Minibinder design against methylglyoxal synthase

The target was methylglyoxal synthase from Pseudomonadota.

Target sequence: MSHSPETPPRMTIGLVAHDGQKRAMGQWVAANATVLGHHALVATGTTARVLKEQNPTFDITGLKSGPFGGDQQLGALIAEGHLDCLIFFVDPMEPQPHDVDVKALIRLAQVHEIPAACNRATADLMITSPLFGVLRAGSFPPAEERFAVYANRKV

Starting binder sequence: GDDDDDRRREFRELMRRVIPAIRRSFAYLADIGDDPEEVQARGEYWVASLEAIEESDDPEYRATFLRLAQ

Predicted complex (target, then binder):
């Protein structure tokens, strides 16, 4: 054995929740502490604050919020291959203005082949899958290869 | 100092890769989606937001983002 497998690769997991879902996400994180405690957790500003209040022993990195928006910061991590999965507890009753950034973030995850869960049920399936920790950033061809094929397609 | 200048340089290099990658992603999404005007406008907003973050030179944001982008 050229190296020890006792320390599996640490993933970077993005956590986002609409206002009405932030408490539920905090409860979900606490319920899955054994799995999630191994990984780097990153959340947008207000979500990070709520999660830290509910889970004070977790090391949760908060992104800046305010006029710049945490979704754009998560999108940047996705585009650079530094976010391994996205868990976004979407409130289906959320007012429409918030929908455009949710749609954009989820679409970026799709373009970059990042596992994405939009509710608790999907998140539970994701973190209990034997593929959790196996499928991560870099597991699929980079999106830039698809962009190049698309740009060169015959009309 | 020298360390702060190094972090600023490293952050600029990262954002120099990030912003075009975001622009290309939204251009692709606009071409394949059924609402290209909305997708294009959202992409321009995201690029402008990221450019403003880069120009703000916020040391806490810089340190956090560099840590996550290892």
């Amino acid at each position: 054995m050229s190296h020890s497998p006792e320390t599996p690769p640490r993933m970077t997991i993005g956590l986002v929740a609409h206002d009405g879902q932030k408490r539920a996400m905090g409860q979900w994180v606490a319920a899955n502490a054994t799995v999630l405690g191994h990984h780097a957790l990153v959340a947008t500003g207000t979500t990070a604050r709520v999660l830290k209040e509910q889970n004070p022993t977790f090391d949760i990195t908060g992104l800046k919020s305010g006029p710049f928006g945490g979704d754009q910061q998560l999108g940047a991590l996705i585009a650079e291959g530094h976010l391994d999965c996205l868990i976004f507890f979407v409130d289906p009753m959320e007012p429409q203005p918030h929908d455009v950034d949710v749609k954009a973030l989820i679409r970026l995850a799709q373009v970059h082949e990042i596992p994405a869960a939009c509710n608790r049920a999907t998140a539970d399936l994701m973190i209990t899958s034997p593929l959790f920790g196996v499928l991560r950033a870099g597991s699929f061809p980079p999106a830039e290869e698809r962009f190049a094929v698309y740009a060169n397609r015959k009309v | 100092g020298d360390d702060d200048d190094d972090r600023r340089r490293e952050f600029r290099e990262l954002m120099r890769r990030v912003i075009p990658a975001i622009r290309r992603s939204f251009a692709y999404l606009a071409d394949i989606g059924d609402d290209p005007e909305e997708v294009q406008a959202r992409g321009e907003y995201w690029v402008a937001s990221l450019e403003a973050i880069e120009e703000s030179d916020d040391p806490e944001y810089r340190a956090t983002f560099l840590r996550l982008a290892q």

All structures and changes in binding described here were predicted by computer, not measured.

The first trial was R17Y/A52S. On the binder, R17 in helix 1 formed a salt bridge with target E80, and A52 in helix 2 lay against target F68. Relative to the starting design, predicted affinity was about the same, and neither mutation was kept. Y17 only grazed E80, while S52 still met F68. The salt bridge therefore seemed dispensable in this design.

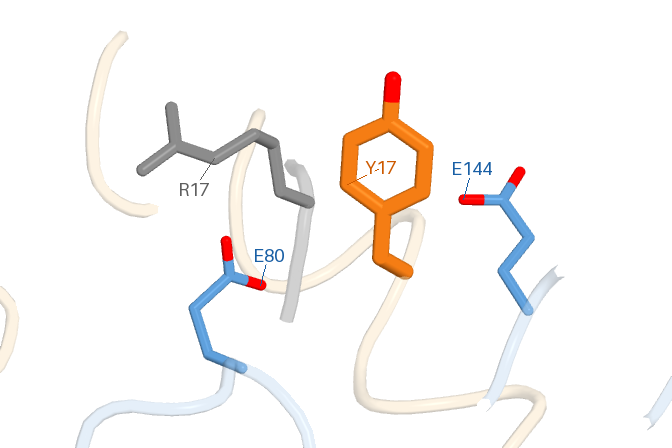
R17Y near target E80 and E144, with the old side chain gray, the new one orange and target residues blue. These views use one predicted model apiece and draw its polar contacts as dashes; the text goes by what most predictions agree on, which may be fewer bonds.

Y61Q changed a helix 3 tyrosine that rested on target K64 and Q73. The variant was predicted to outperform the starting design and became the best design so far. Q61 kept the K64 contact, binder I22 reached target L108, and binder A52 and I53 left target F68. A slimmer polar side chain may have suited this polar patch better than a ring.

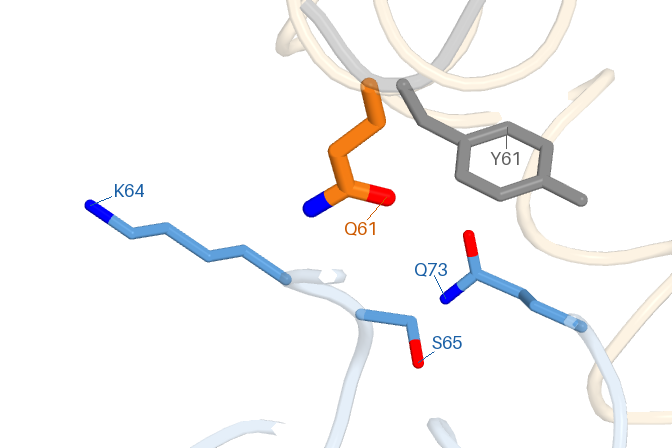
Y61Q with target K64, S65 and Q73.

L14I/R42K/L50A came next. Binder L14 in helix 1 touched target E80. In helix 2, R42 formed a salt bridge with target D101 and lay against H98 and V100, while L50 touched target Q72, Q73 and A76. The predicted effect was strongly unfavorable, and the set was dropped. No reliable bound structure emerged. Lysine retains the charge but lacks arginine's broad hydrogen-bonding group, and alanine fills less space than leucine, so either could have contributed.

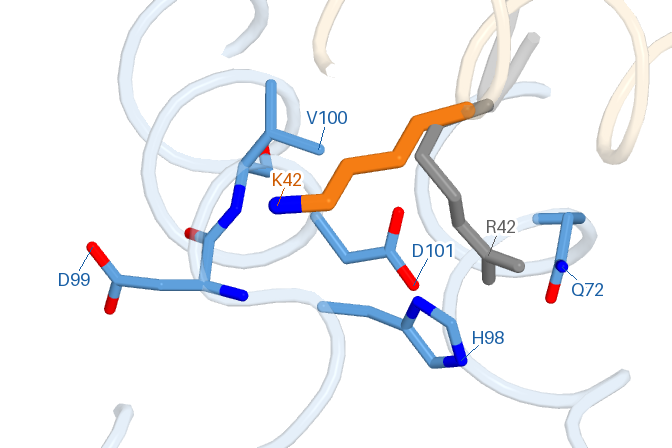
R42K, overlaid on the earlier design's pose, with target Q72, H98, D99, V100 and D101.

R17Y/F26I/L29F altered helix 1, where R17 paired with target E80, F26 touched target A104, and L29 touched target K103 and A104. With these mutations, the best design so far remained much the better predicted binder. The variant's placement was uncertain. Since R17Y had been tolerated earlier, the reshaped hydrophobic pair was the likelier cause.

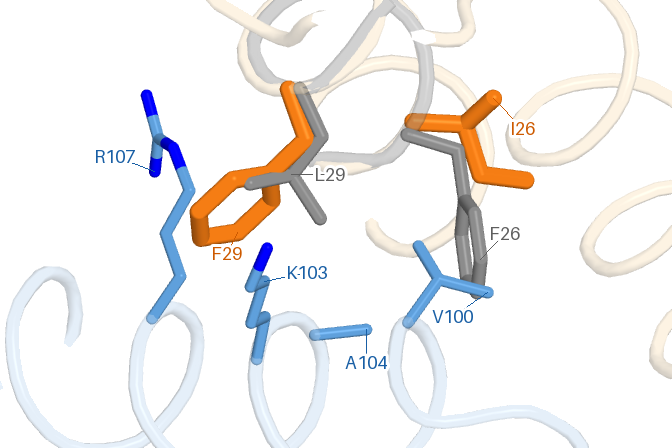
L29F and F26I, overlaid on the earlier design's pose, with target V100, K103, A104 and R107.

In R42L/Y45T/Q61D, the binder gave up the arginine paired with target D101, a helix 2 tyrosine hydrogen-bonded to the backbone of target P67, and the glutamine against target K64. This variant was predicted to bind less strongly and was discarded. L42 touched only V100, and T45 had no steady contact. D61 gained a salt bridge with K64, but the new contacts apparently did not offset the losses.

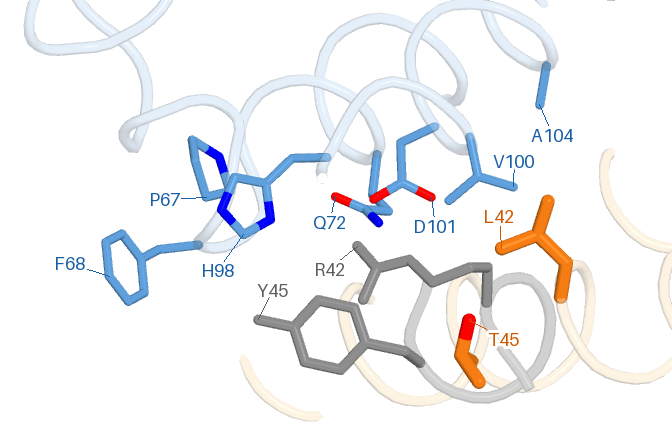
R42L and Y45T with target P67, F68, Q72, H98, V100, D101 and A104.

R17Y/S49T replaced the binder's partner for target E80 and a helix 2 serine lying against target Q72. Predicted affinity fell far below that of the best design so far, and the pair was not kept. No dependable pose was found. Threonine branches close to the backbone and may have crowded the interface or strained the helix, though it was not tested alone.

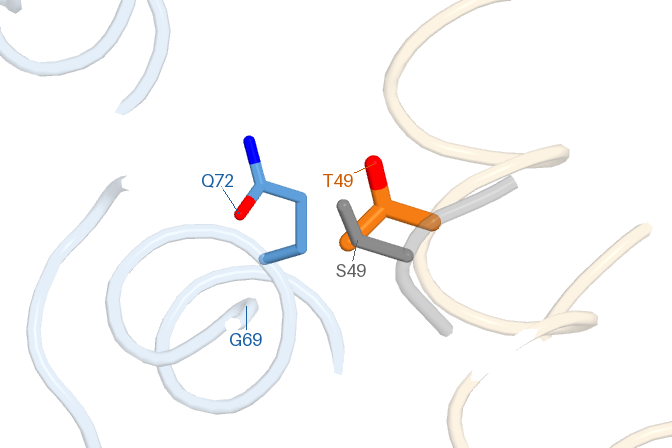
S49T with target G69 and Q72.

R42K/Q61R/Q70W changed the binder residues facing target D101 and K64, along with the last residue, which only brushed target H82. The variant was predicted to underperform the best design so far by a wide margin and was dropped. Its binding mode was unresolved. R61 would put a positive charge beside K64, and R42 was again missing, but the effects could not be separated.

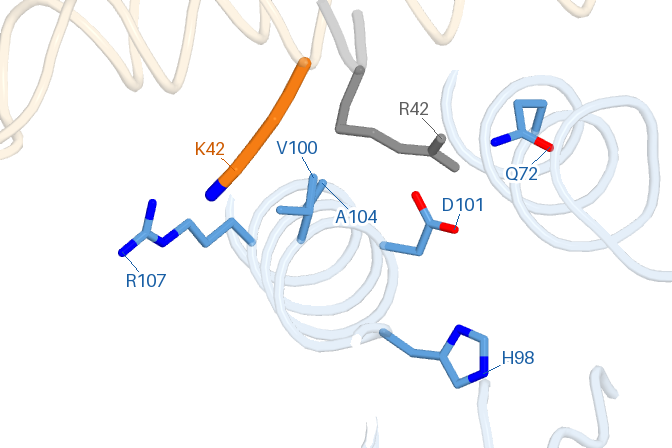
R42K with target Q72, H98, V100, D101, A104 and R107.

Y28F/R42Y involved binder Y28, in helix 1 against target R107, and R42, which met target H98, V100 and D101. The prediction was strongly unfavorable, and neither mutation was retained. The complex could not be modelled with confidence. Y28F removes only a hydroxyl, so exchanging the D101 salt bridge for a bulky neutral ring seemed the likelier problem.

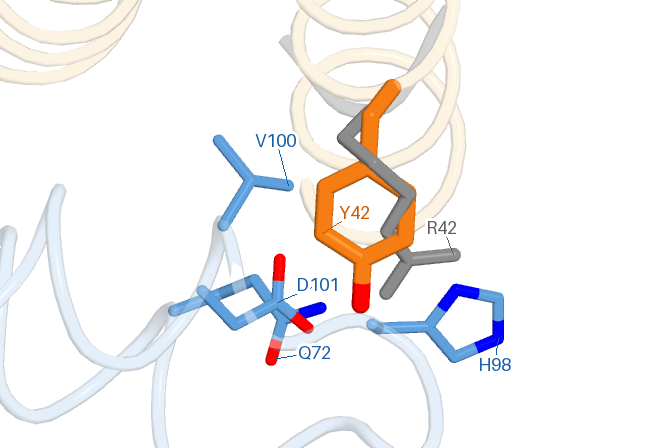
R42Y, overlaid on the earlier design's pose, with target Q72, H98, V100 and D101.

R17Y/F65T changed the arginine at target E80 and a helix 3 phenylalanine covering target Q73, A76 and L77. The best design so far stayed well ahead in predicted binding. The variant had no trustworthy pose. A small polar threonine probably could not cover the nonpolar A76 and L77 surface as the ring had.

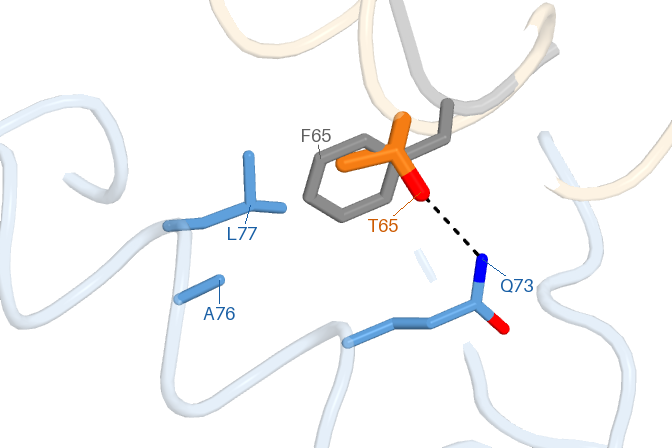
F65T with target Q73, A76 and L77.

Y45S/S49M/S56E lay along helix 2. Binder Y45 hydrogen-bonded to the backbone of target P67, S49 touched target Q72, and S56 had no steady partner. The variant was predicted to bind more strongly and became the best design so far. S45 lost its hold on the target, but M49 stretched across F68, G69 and Q72, and E56 formed a salt bridge with target K64. Elsewhere, binder R24 paired with target E144 and binder S25 hydrogen-bonded to target H112. Methionine's flexible, unbranched chain plausibly fitted where threonine had not, although no single mutation could be credited.

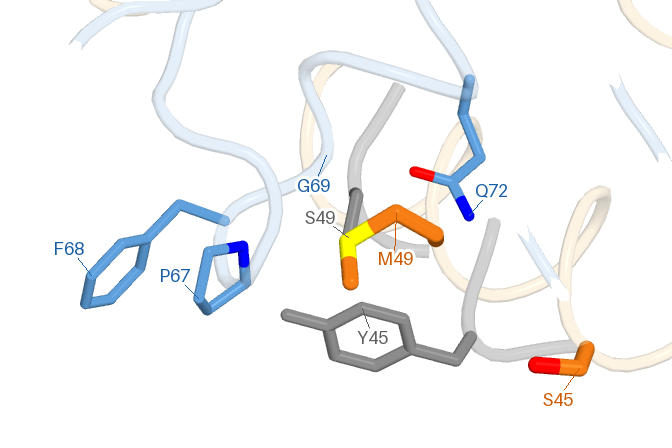
S49M and Y45S with target P67, F68, G69 and Q72.

W46M replaced a helix 2 tryptophan that touched target D71, Q72, G75, D101, A104, L105 and L108 and hydrogen-bonded to D101. Predicted affinity was lowered, so W46 stayed. M46 reached only Q72 and L108. The site appeared to favor the indole, which combines a broad nonpolar face with a hydrogen-bond donor.

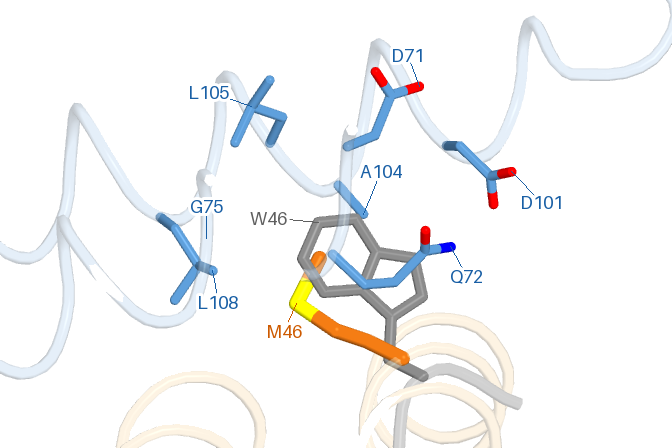
W46M with target D71, Q72, G75, D101, A104, L105 and L108.

F26Y/L50W enlarged two binder residues, F26 against target A104 and L108, and L50 against target Q72. In the prediction the variant badly underperformed the best design so far, and it was set aside. It could not be placed reliably. A hydroxyl on a nonpolar patch, too much bulk at position 50, or both may have been responsible.

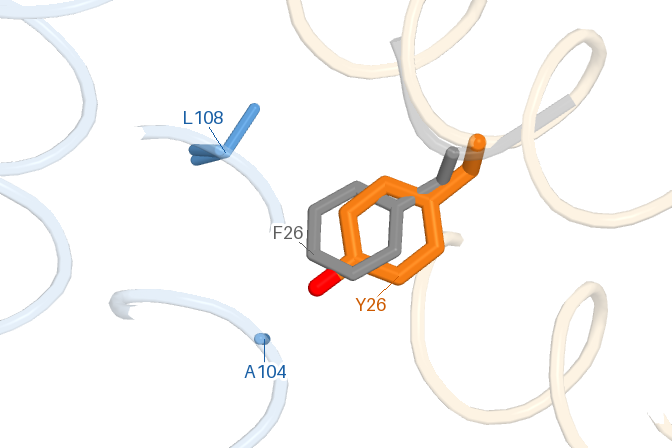
F26Y with target A104 and L108.

Y28V/G33D changed binder Y28, now against target V111, F147 and Y150, and G33, a loop residue after helix 1 with no steady contact. The predicted effect was favorable, making this the best design so far. V28 kept V111 and F147, and D33 formed a salt bridge with target R107. The new charge pair may have driven the gain, and a ring at position 28 seemed unnecessary.

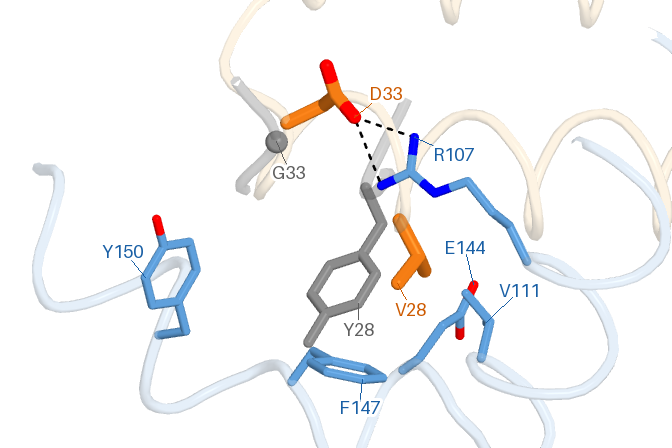
Y28V and G33D with target R107, V111, E144, F147 and Y150.

R24Y/L50E/Q61V touched all three binder helices. R24 paired with target E144, L50 met target Q72, and Q61 lay against target L63 and K64 while hydrogen-bonding to Q73. The best design so far remained by far the better predicted binder. No reliable pose was obtained. The mutations removed side chains suited to a salt bridge and a hydrogen bond and put a charge at a packing position, any of which could have mattered.

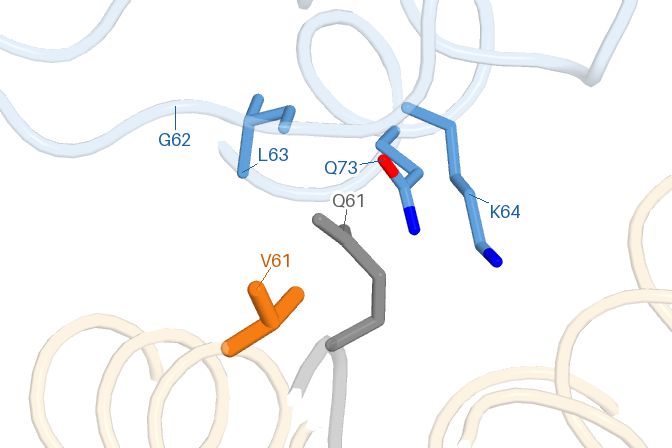
Q61V with target G62, L63, K64 and Q73.

G1S/P20E changed the binder's first residue and a proline in helix 1, neither in steady contact with the target. The variant was predicted to bind more strongly and became the best design so far. The new residues made no steady contacts either, though binder L50 gained one with target A76. The contacts hardly explained the result. Removing a helix-disrupting proline may have steadied helix 1.

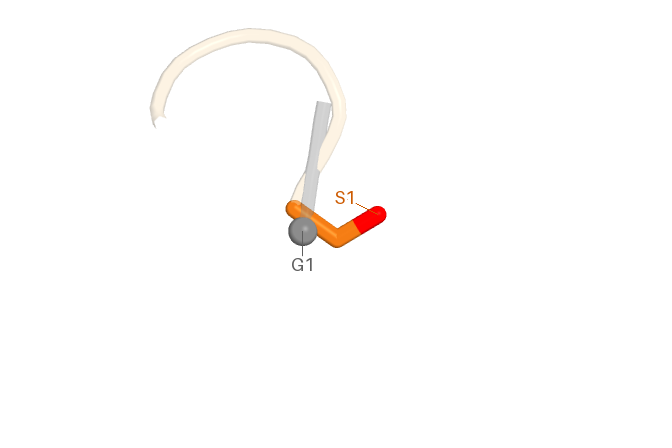
G1S, with no target residue close enough to be drawn.

F26Y/V39L/R42L changed binder F26, against target A104 and L108; V39, in helix 2 and just grazing target R107; and R42, paired with target D101. Predicted affinity dropped sharply, and the set was not kept. Y26 still met L108 and hydrogen-bonded to the backbone of A104, while L39 remained marginal. L42 touched target V100 and A104 but could not form the salt bridge, a plausible cause given the earlier results at this position.

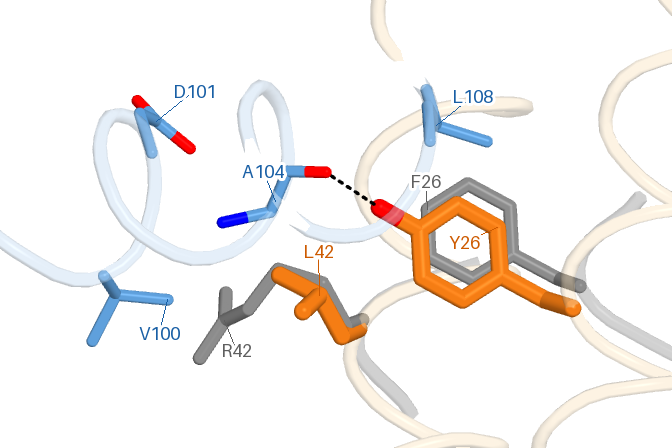
R42L and F26Y with target V100, D101, A104 and L108.

The best design overall came from the G1S/P20E trial and carried G1S/P20E/Y28V/G33D/Y45S/S49M/S56E/Q61 in place of the starting residues, the last through Y61Q. It was predicted to bind far better than the starting design, with a confidently modelled interface.

Final binder sequence: SDDDDDRRREFRELMRRVIEAIRRSFAVLADIDDDPEEVQARGESWVAMLEAIEEEDDPEQRATFLRLAQ

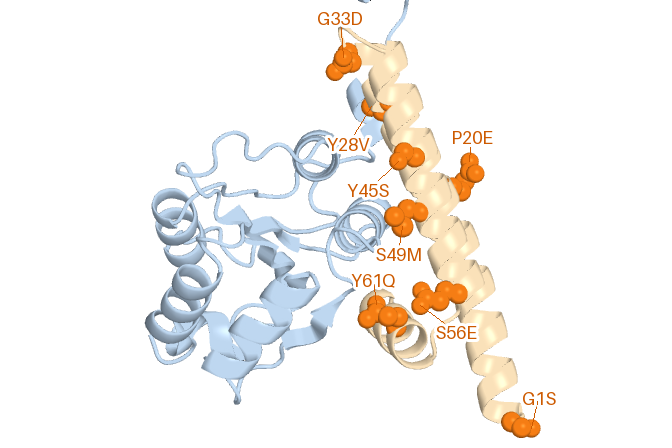
The final complex, with the target pale blue, the binder pale orange and side chains that differ from the start as orange spheres.

The predictions favored a nonpolar center built around binder W46, which spanned target D71, Q72, G75, A104, L105 and L108 and hydrogen-bonded to D101. Around it, the favored binder residues were F26 on target A104 and L108, L29 on target R107 and V111, a flexible M49 on target F68, G69 and Q72, a medium-sized L50 on target Q72 and A76, and an aromatic F65 on target Q73 and L77. At the edges, they favored complementary charges: binder R42 for target D101, D33 for target R107, E56 for target K64 and R24 for target E144. Glutamine suited binder position 61, where it hydrogen-bonded to target Q73 and the G62 backbone, while positions 17 and 28 appeared more forgiving.

The predictions argued against replacing binder W46 with methionine or keeping Y61, both tested alone. Every variant that replaced binder R42, F26 or L50 also fared worse, even with lysine at 42, as did those with threonine at 49 or 65. Those mutations always came with others, so the case against each was less certain.